# Substitutions in a helical minibinder against a tail tube protein

The starting design was a 67-residue minibinder, modelled with two helices and their connecting loop lying against a tail tube protein from Burkholderiales.

Target sequence: MADPIFWTNVGVDVQTALSPSIALSAVSKAAVGEATYTGSVNPAAGDYIVMSSQGMNEIDARVFRITGLDTATKKFLLDSEDTRDYQTFIGGSFQIITFGASMRTAQTIDTSGGDPEYTDVTTIHDQVRKRAPTVVSPMSMSMTNLFDLSDPAFIELNKAHKSKTKRAIRLRFGTGARMLLTGYASAAGVPTGQAQGVVQTKISIEAQNLPTVLSS

Starting binder sequence: SKKLKQRLLDELIEAFLFYIVQKMFYDNPAYSGSGEQRRKNKRRAKKKMKMYQRKMRRLRRMLKKLQ

Structure prediction before any mutation:
Amino acid sequence: MADPIFWTNVGVDVQTALSPSIALSAVSKAAVGEATYTGSVNPAAGDYIVMSSQGMNEIDARVFRITGLDTATKKFLLDSEDTRDYQTFIGGSFQIITFGASMRTAQTIDTSGGDPEYTDVTTIHDQVRKRAPTVVSPMSMSMTNLFDLSDPAFIELNKAHKSKTKRAIRLRFGTGARMLLTGYASAAGVPTGQAQGVVQTKISIEAQNLPTVLSS
Amino acid sequence: SKKLKQRLLDELIEAFLFYIVQKMFYDNPAYSGSGEQRRKNKRRAKKKMKMYQRKMRRLRRMLKKLQ
């Protein structure tokens, strides 16, 4: 059994926009995966992207930071992502993320992963073997935070909850470590407010695929 | 010592993040293909899980000595 870890003062950045899709022609199998894109639009160094991938399912619906951008050769690296053991890339695209809404949590973040009770709302279910039981469970994250109706991050997560749309999320930890994911947010628990004061609320995020962790 | 304790705690959190991702990859073979590719991926994930578990145990011991 893994010991629970509780975190405070985590920065939470929420996607507010995505660029149009930029096509990919290749993603290598390497100690640090290299993507080749096409077309006239370039990302910028250090951008965060949402990946869409056919074939190499291990990178599909995931968030990466790009490094090593070379606009002359139209290549960049998927920061910290070892792709040597991944399936062969067939096709895909990426979108550049705008993290336009941020908050800090002063309470706790709980994680749960590897739970055999898996919801089939992600893309991974089409890889399940015929009669093999589905043992894949997306990571769920729950954040308890002090509620402020004007908080841009809360507003954006509530919009996502109401519209049942995904968001890219970037968690920033004290050392500079980051956890990147896409998922469905639940901002349920509309505060039953005190006349004044701060009301705690719980925000849950169900990751679409494996999170990406960047070291500090 | 307060800065050291915080740094060790941050390192513990980072090790745990890497551990949980490797555990999800190990437990969920659909992410890793089939046949020999899946076996190779599970072996690699298991090695990384053990590495992060040892790191977490070391960090917890260091934190315990600091209080």

The binder's first helix laid Phe16, Leu17, Phe18, Val21, Met24 and Phe25 across a largely hydrophobic surface that included target Trp7, Phe173, Leu210, Pro211 and Val213. From the second helix, Lys40 and Arg44 formed salt bridges with an acidic target loop carrying Asp82 and Asp85.

Nothing here was measured in an experiment; every structure and binding effect was predicted by computation. Each round made substitutions in the best binder so far, called the parent, and was judged against it.

## 1. L17A+F18Y+D27Y

With L17A+F18Y+D27Y, the modelled interaction got stronger, and this variant became the parent. The binder settled differently, with Ala17 keeping leucine's contact with target Phe173 but not with Trp7 or Val213. Tyr18 stayed against target Val213 and hydrogen-bonded to the Ser215 backbone. Tyr27, replacing a marginally placed aspartate, found no lasting partner. No single substitution could be credited.

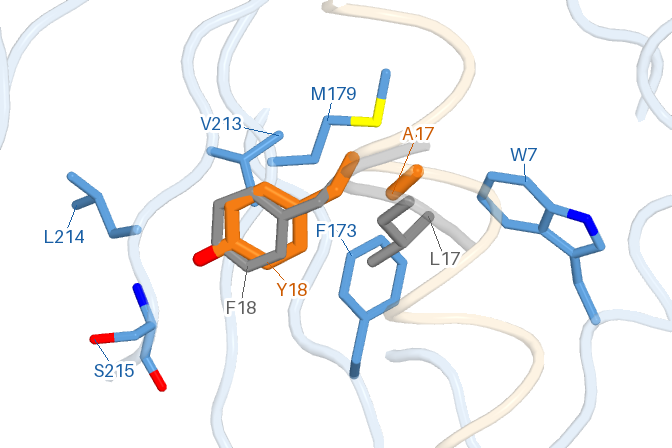
L17A and F18Y, with old side chains in gray and new ones in orange, beside target Trp7, Phe173, Val213 and Ser215 in blue. Here and below, any dashes link polar atoms that lie close in one sampled model; the text counts only contacts that most of the models share.

## 2. F16L+K23E+Y31M

F16L+K23E+Y31M was predicted to destabilize the complex severely, and the binder could not be placed reliably. In the parent, Phe16 rested on target Ile5 and Trp7, Tyr31 hydrogen-bonded to target Asn209 and the Leu210 backbone, and Lys23 had no regular partner. Losing either aromatic side chain may have been costly.

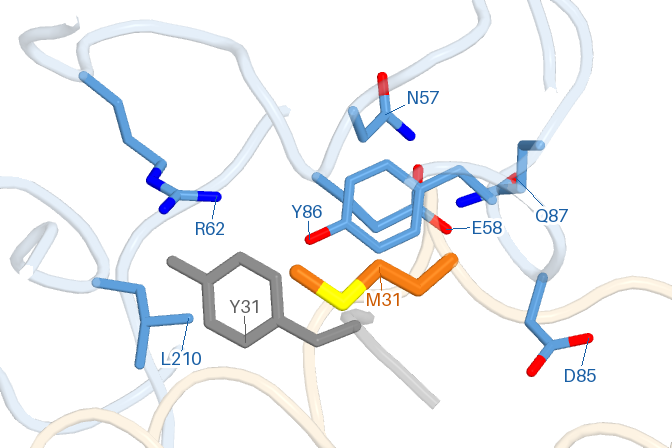
Y31M, laid onto the parent's pose, near target Glu58, Tyr86 and Leu210.

## 3. E14Y

E14Y alone was expected to hurt badly. Glu14 had hydrogen-bonded to target Thr175 and touched Ala177, whereas the variant had no dependable binding position. A bulky ring probably fitted poorly where the flexible, polar glutamate had sat.

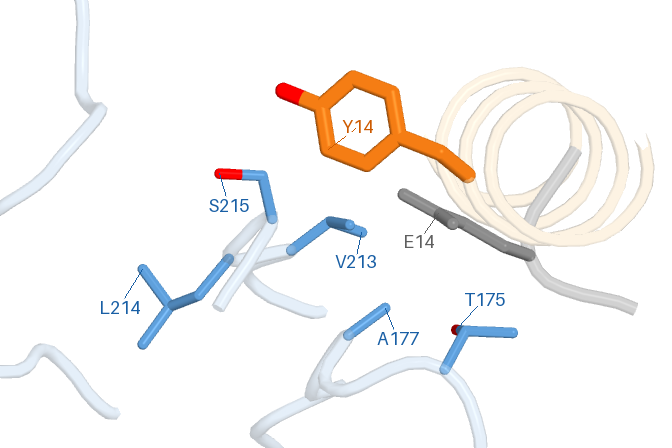
E14Y beside target Thr175, Ala177 and Ser215.

## 4. I13N

I13N was predicted to stabilize the complex and was carried forward. Asn13 preserved isoleucine's contacts with target Trp7 and Phe173, while adding hydrogen bonds to target Thr8, including its backbone, and from its own backbone to Trp7. An amide of similar size seemed to suit this border between aromatic side chains and an exposed loop.

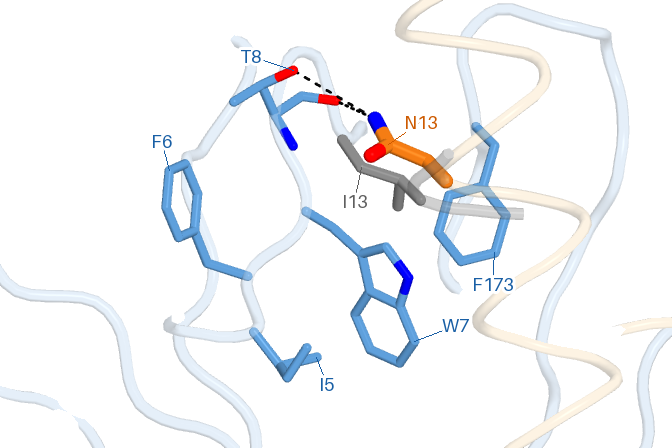
I13N with target Trp7, Thr8 and Phe173.

## 5. F16G+Y18F+Y27E

The modelled interaction got weaker with F16G+Y18F+Y27E. Gly16 gave up target Ile5 and Trp7, and Glu27 lost the contact Tyr27 had by now made with target Pro116. Phe18 touched target Ser215 without tyrosine's hydrogen bond, and the binder moved. Glycine, which removes a packing surface and favors helices poorly, was a plausible but unproven cause.

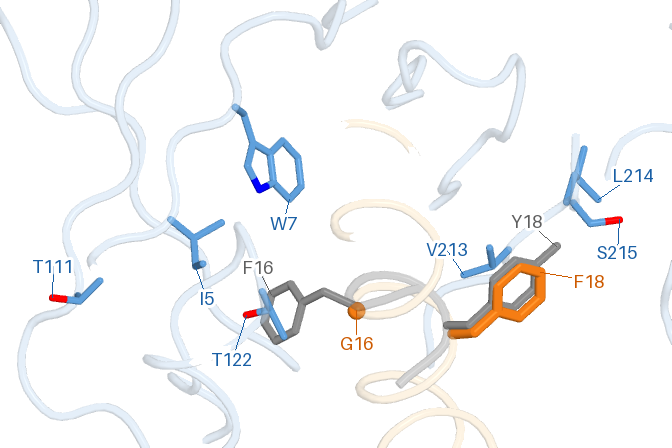
Y18F and F16G with target Ile5, Trp7, Val213 and Ser215.

## 6. D10S+N13Y+K23S

D10S+N13Y+K23S made the modelled interaction far weaker, leaving no trustworthy arrangement. In the parent, Asp10 touched target Gly174, Asn13 bonded to target Trp7 and Thr8, and Lys23 now paired with target Asp115. Crowding from tyrosine and loss of the salt bridge could both have contributed.

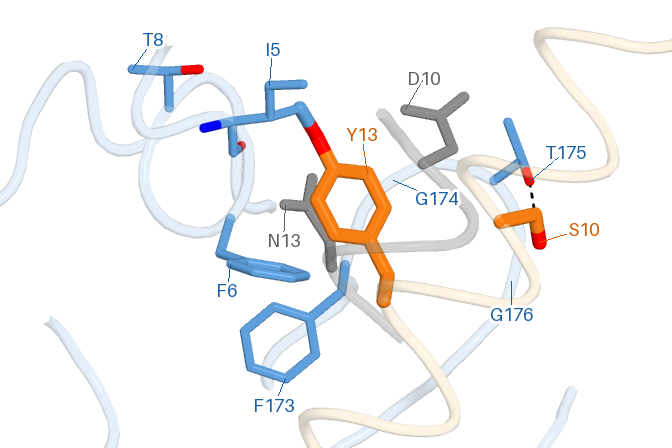
N13Y and D10S near target Thr8, Phe173 and Gly174.

## 7. Q37N

Q37N left predicted binding about the same, so the parent stayed. Gln37 had reached along target Asp85, Tyr86 and Gln87, making backbone hydrogen bonds, while the shorter Asn37 simply leaned on Asp85. Those bonds apparently added little, perhaps because water can replace them at an exposed loop.

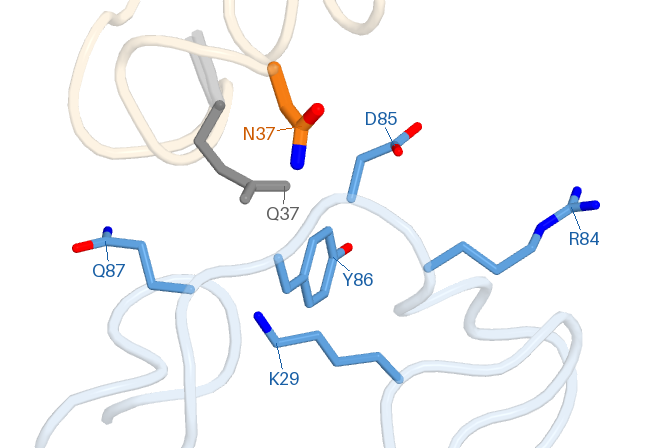
Q37N beside target Asp85, Tyr86 and Gln87.

## 8. D10S+F25Q+Q37N

D10S+F25Q+Q37N was expected neither to help nor to hurt, and was not kept. Ser10 still touched target Gly174, and Asn37 hydrogen-bonded to target Asp85. Gln25 retained target Leu210 but lost the ring's contacts with Glu58 and Tyr86, suggesting that the ring was dispensable in this combination.

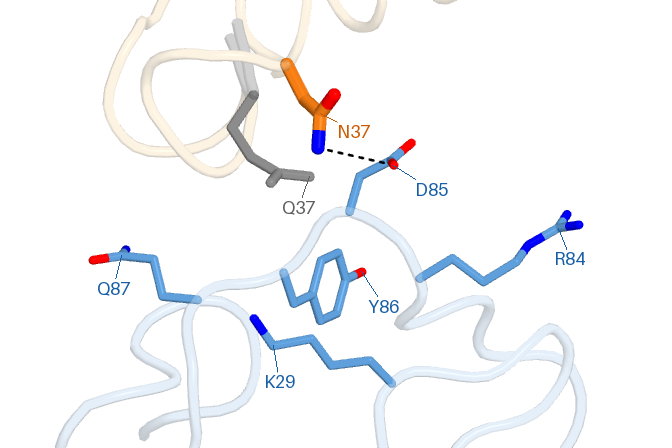
Q37N with target Arg84, Asp85 and Tyr86.

## 9. D10V+Q37M+R44L

A large destabilization was predicted for D10V+Q37M+R44L, with no reliable placement of the binder. Leucine could not reproduce Arg44's salt bridges to target Asp82 and Asp85, methionine lacked Gln37's amide, and valine replaced the aspartate beside target Gly174. Facing an acidic loop with nonpolar groups was a likely penalty, though it was not tested separately.

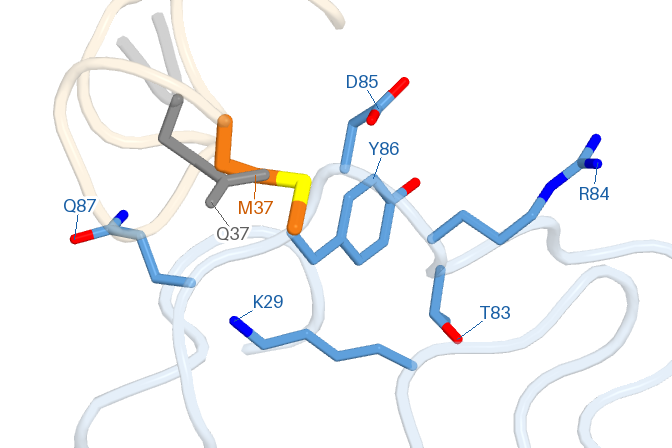
Q37M, superimposed on the parent's pose, near target Asp85, Tyr86 and Gln87.

## 10. Q6R+A17P+N41R

Q6R+A17P+N41R was expected to hurt. Binder position 17, by now back in touch with target Trp7, exchanged that contact for Met179. Arg41 lost asparagine's hydrogen bonds to target Glu58 and Asp85, and Arg6 lacked even glutamine's glancing contact. The binder repositioned and Asn13 lost some of its bonding, possibly because proline distorted the helix.

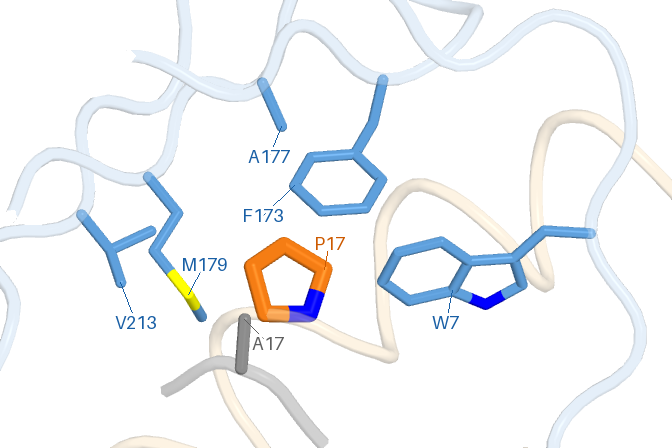
A17P among target Trp7, Phe173, Met179 and Val213.

## 11. S32A

The modelled interaction was essentially unchanged by S32A, and the parent stood. Ser32 had only brushed target Glu58, and Ala32 made no persistent contact, so this loop position seemed to have little at stake.

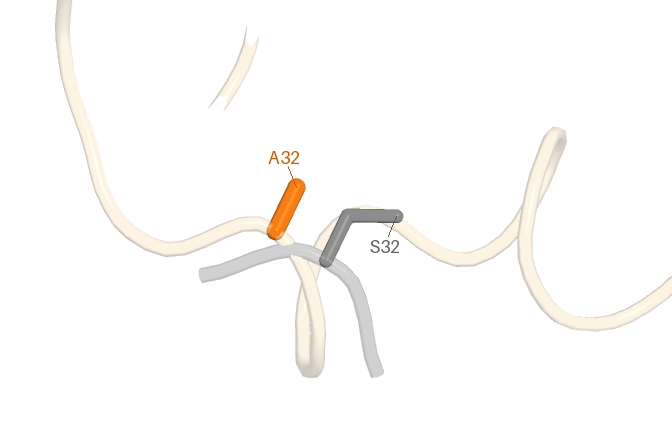
S32A, with no target residue close enough to draw.

## 12. N13L+E14Y+N28F

N13L+E14Y+N28F was predicted to destabilize the complex greatly, and its binding geometry was uncertain. It removed the polar side chains that had bonded to target Thr8 and Thr175, and enlarged the one beside target Val136. E14Y had been damaging alone in an earlier parent, so it might have been sufficient here.

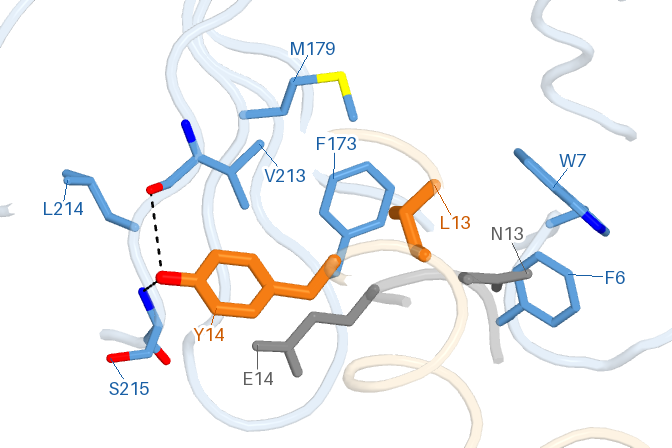
N13L and E14Y near target Trp7, Phe173 and Val213.

## 13. Y18F+Q37N+N41K

Y18F+Q37N+N41K was expected to help, and the variant became the parent. Lys41 replaced asparagine's hydrogen bond to target Glu58 with a salt bridge, and both it and Asn37 touched target Asp85. Phe18 lay against target Val213 and Ser215 without tyrosine's hydrogen bond. Elsewhere, binder Glu14 gained bonding to target Ser216, and binder Lys40 paired with target Asp85. Extra positive charge plausibly suited this acidic patch. Q37N alone had been neutral, but the other substitutions' effects were not separated.

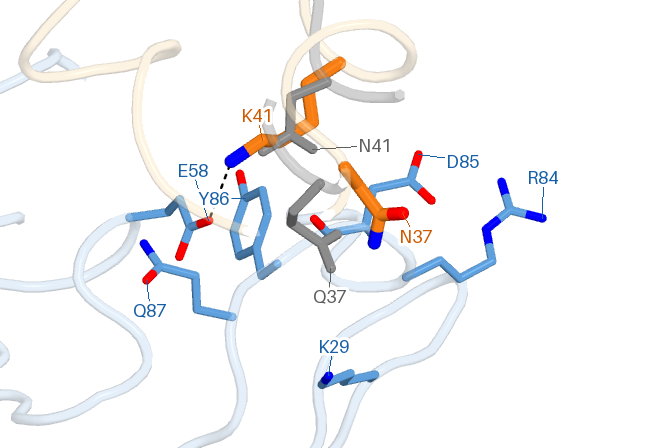
Q37N and N41K with target Glu58, Asp85 and Tyr86.

## 14. F16L+F25H+P29L

With F16L+F25H+P29L, the modelled interaction got much weaker. Leu16 did not maintain phenylalanine's hold on target Ile5 and Trp7, His25 traded target Leu210 for Tyr86, and Leu29 reached target Asp85 where proline had been free. The binder was displaced, and its new contacts apparently did not compensate for those lost.

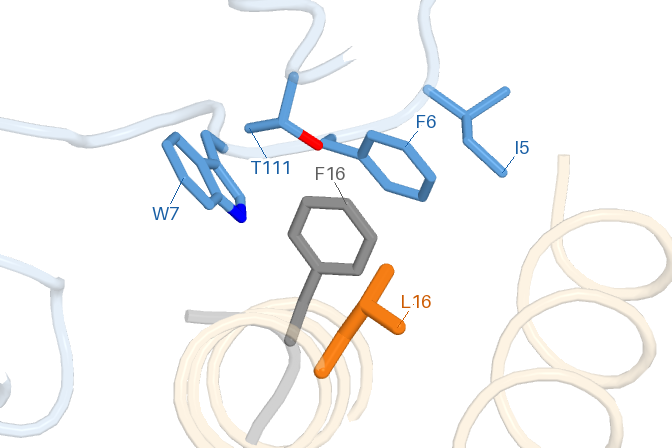
F16L beside target Ile5, Phe6 and Trp7.

## 15. V21H

V21H by itself was predicted to destabilize the complex sharply. Val21 had nestled against target Leu210, Pro211 and Val213. Histidine gained a hydrogen bond to that proline's backbone, but the binder moved, separating Ala17 from target Val213 and breaking Glu14's bonds to target Ser216. The larger, polar ring probably could not fit this hydrophobic site without disturbing its neighbors.

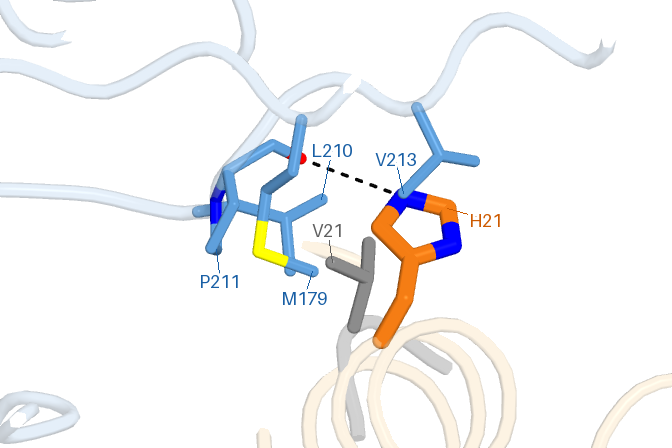
V21H against target Leu210, Pro211 and Val213.

## 16. A17M

A17M weakened the modelled interaction. Ala17 had touched target Phe173 and Val213; methionine kept the former and reached Trp7, Thr111 and Met179 on the target. Meanwhile, binder Glu14 lost its bonds to target Ser216, and binder Phe18 left target Ser215. The added bulk may have propped the helix away from the target's C-terminal end.

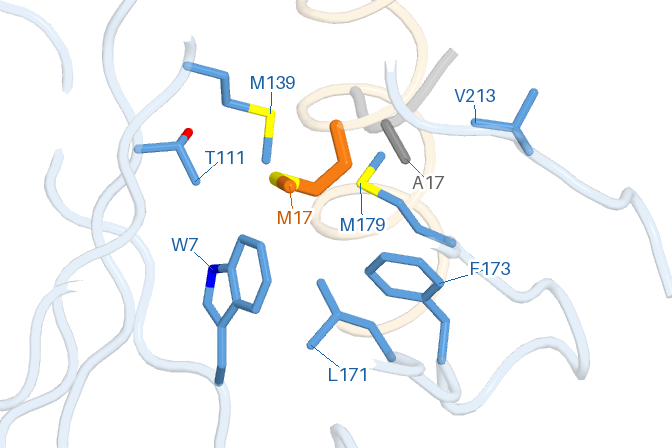
A17M among target Trp7, Thr111, Phe173 and Met179.

## 17. M24I

M24I made no appreciable difference to predicted binding and was not adopted. Ile24 kept target Met139 and Leu210, while exchanging Gly114 and Pro211 for Pro138. This surface appeared to accept either hydrophobic shape.

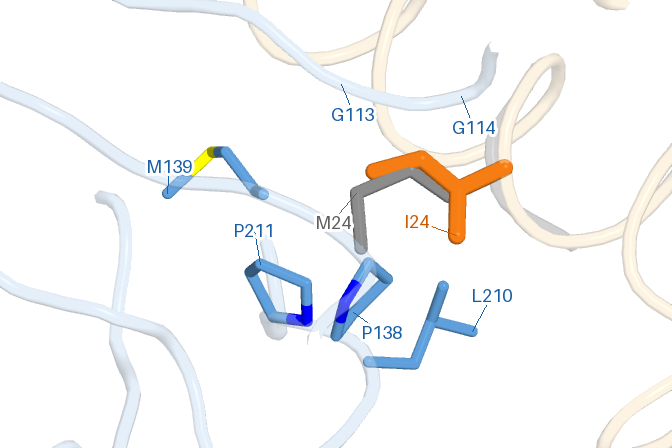
M24I with target Pro138, Met139 and Leu210.

## 18. V21H+M24Q+Y27E

V21H+M24Q+Y27E was expected to hurt greatly. His21 again bonded to the backbone of target Pro211, Gln24 lost target Gly114 and Pro211, and Glu27 lost target Pro116. Binder Glu14 and Ala17 suffered the same losses as with V21H alone, which could explain much of the outcome.

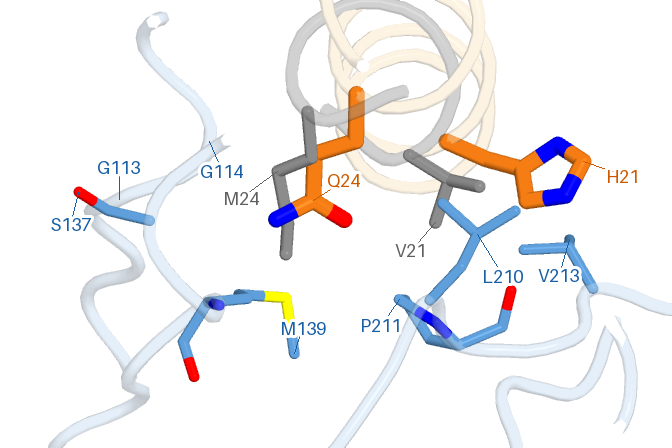
M24Q and V21H near target Met139, Leu210, Pro211 and Val213.

## The resulting design

The best design came from round 13, and its confidently modelled complex was predicted to be far more favorable than the starting one. It carried I13N+L17A+D27Y+Q37N+N41K, with position 18 back to phenylalanine.

Final binder sequence: SKKLKQRLLDELNEAFAFYIVQKMFYYNPAYSGSGENRRKKKRRAKKKMKMYQRKMRRLRRMLKKLQ

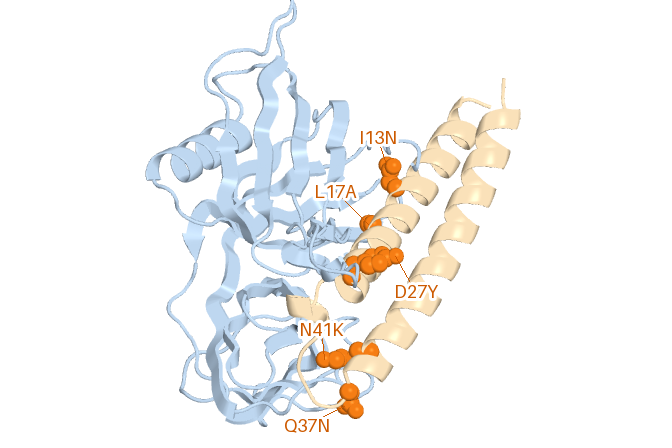
The whole final complex, with the target in pale blue, the binder in pale orange, and side chains that differ from the start as orange spheres.

## What this target wants from a binder

The predictions favored a closely seated first helix, with small Ala17 against target Phe173 and Val213, and compact, nonpolar Val21 against target Leu210 and Pro211. Methionine at 17 and histidine at 21 were each expected to hurt despite making new contacts. Phe16 appeared worth keeping against target Ile5 and Trp7, although it was never changed alone. Binder position 18 accommodated phenylalanine or tyrosine, and position 24 methionine or isoleucine.

Beside this hydrophobic strip, the models preferred polar side chains, with Asn13 bonding to target Thr8 and Glu14 to target Thr175 and Ser216. On the second helix, they favored positive charge at 40, 41 and 44, facing target Glu58, Asp82 and Asp85. That evidence came from contacts and combined substitutions, and charge alone seemed insufficient, since Arg41 did not form Lys41's salt bridge. Binder loop positions 32 and 37 tolerated conservative changes.

Overall, the predictions argued against bulk at 17 or 21 and tyrosine at 14 and, less certainly, against glycine or proline within the first helix and nonpolar residues facing the acidic loop.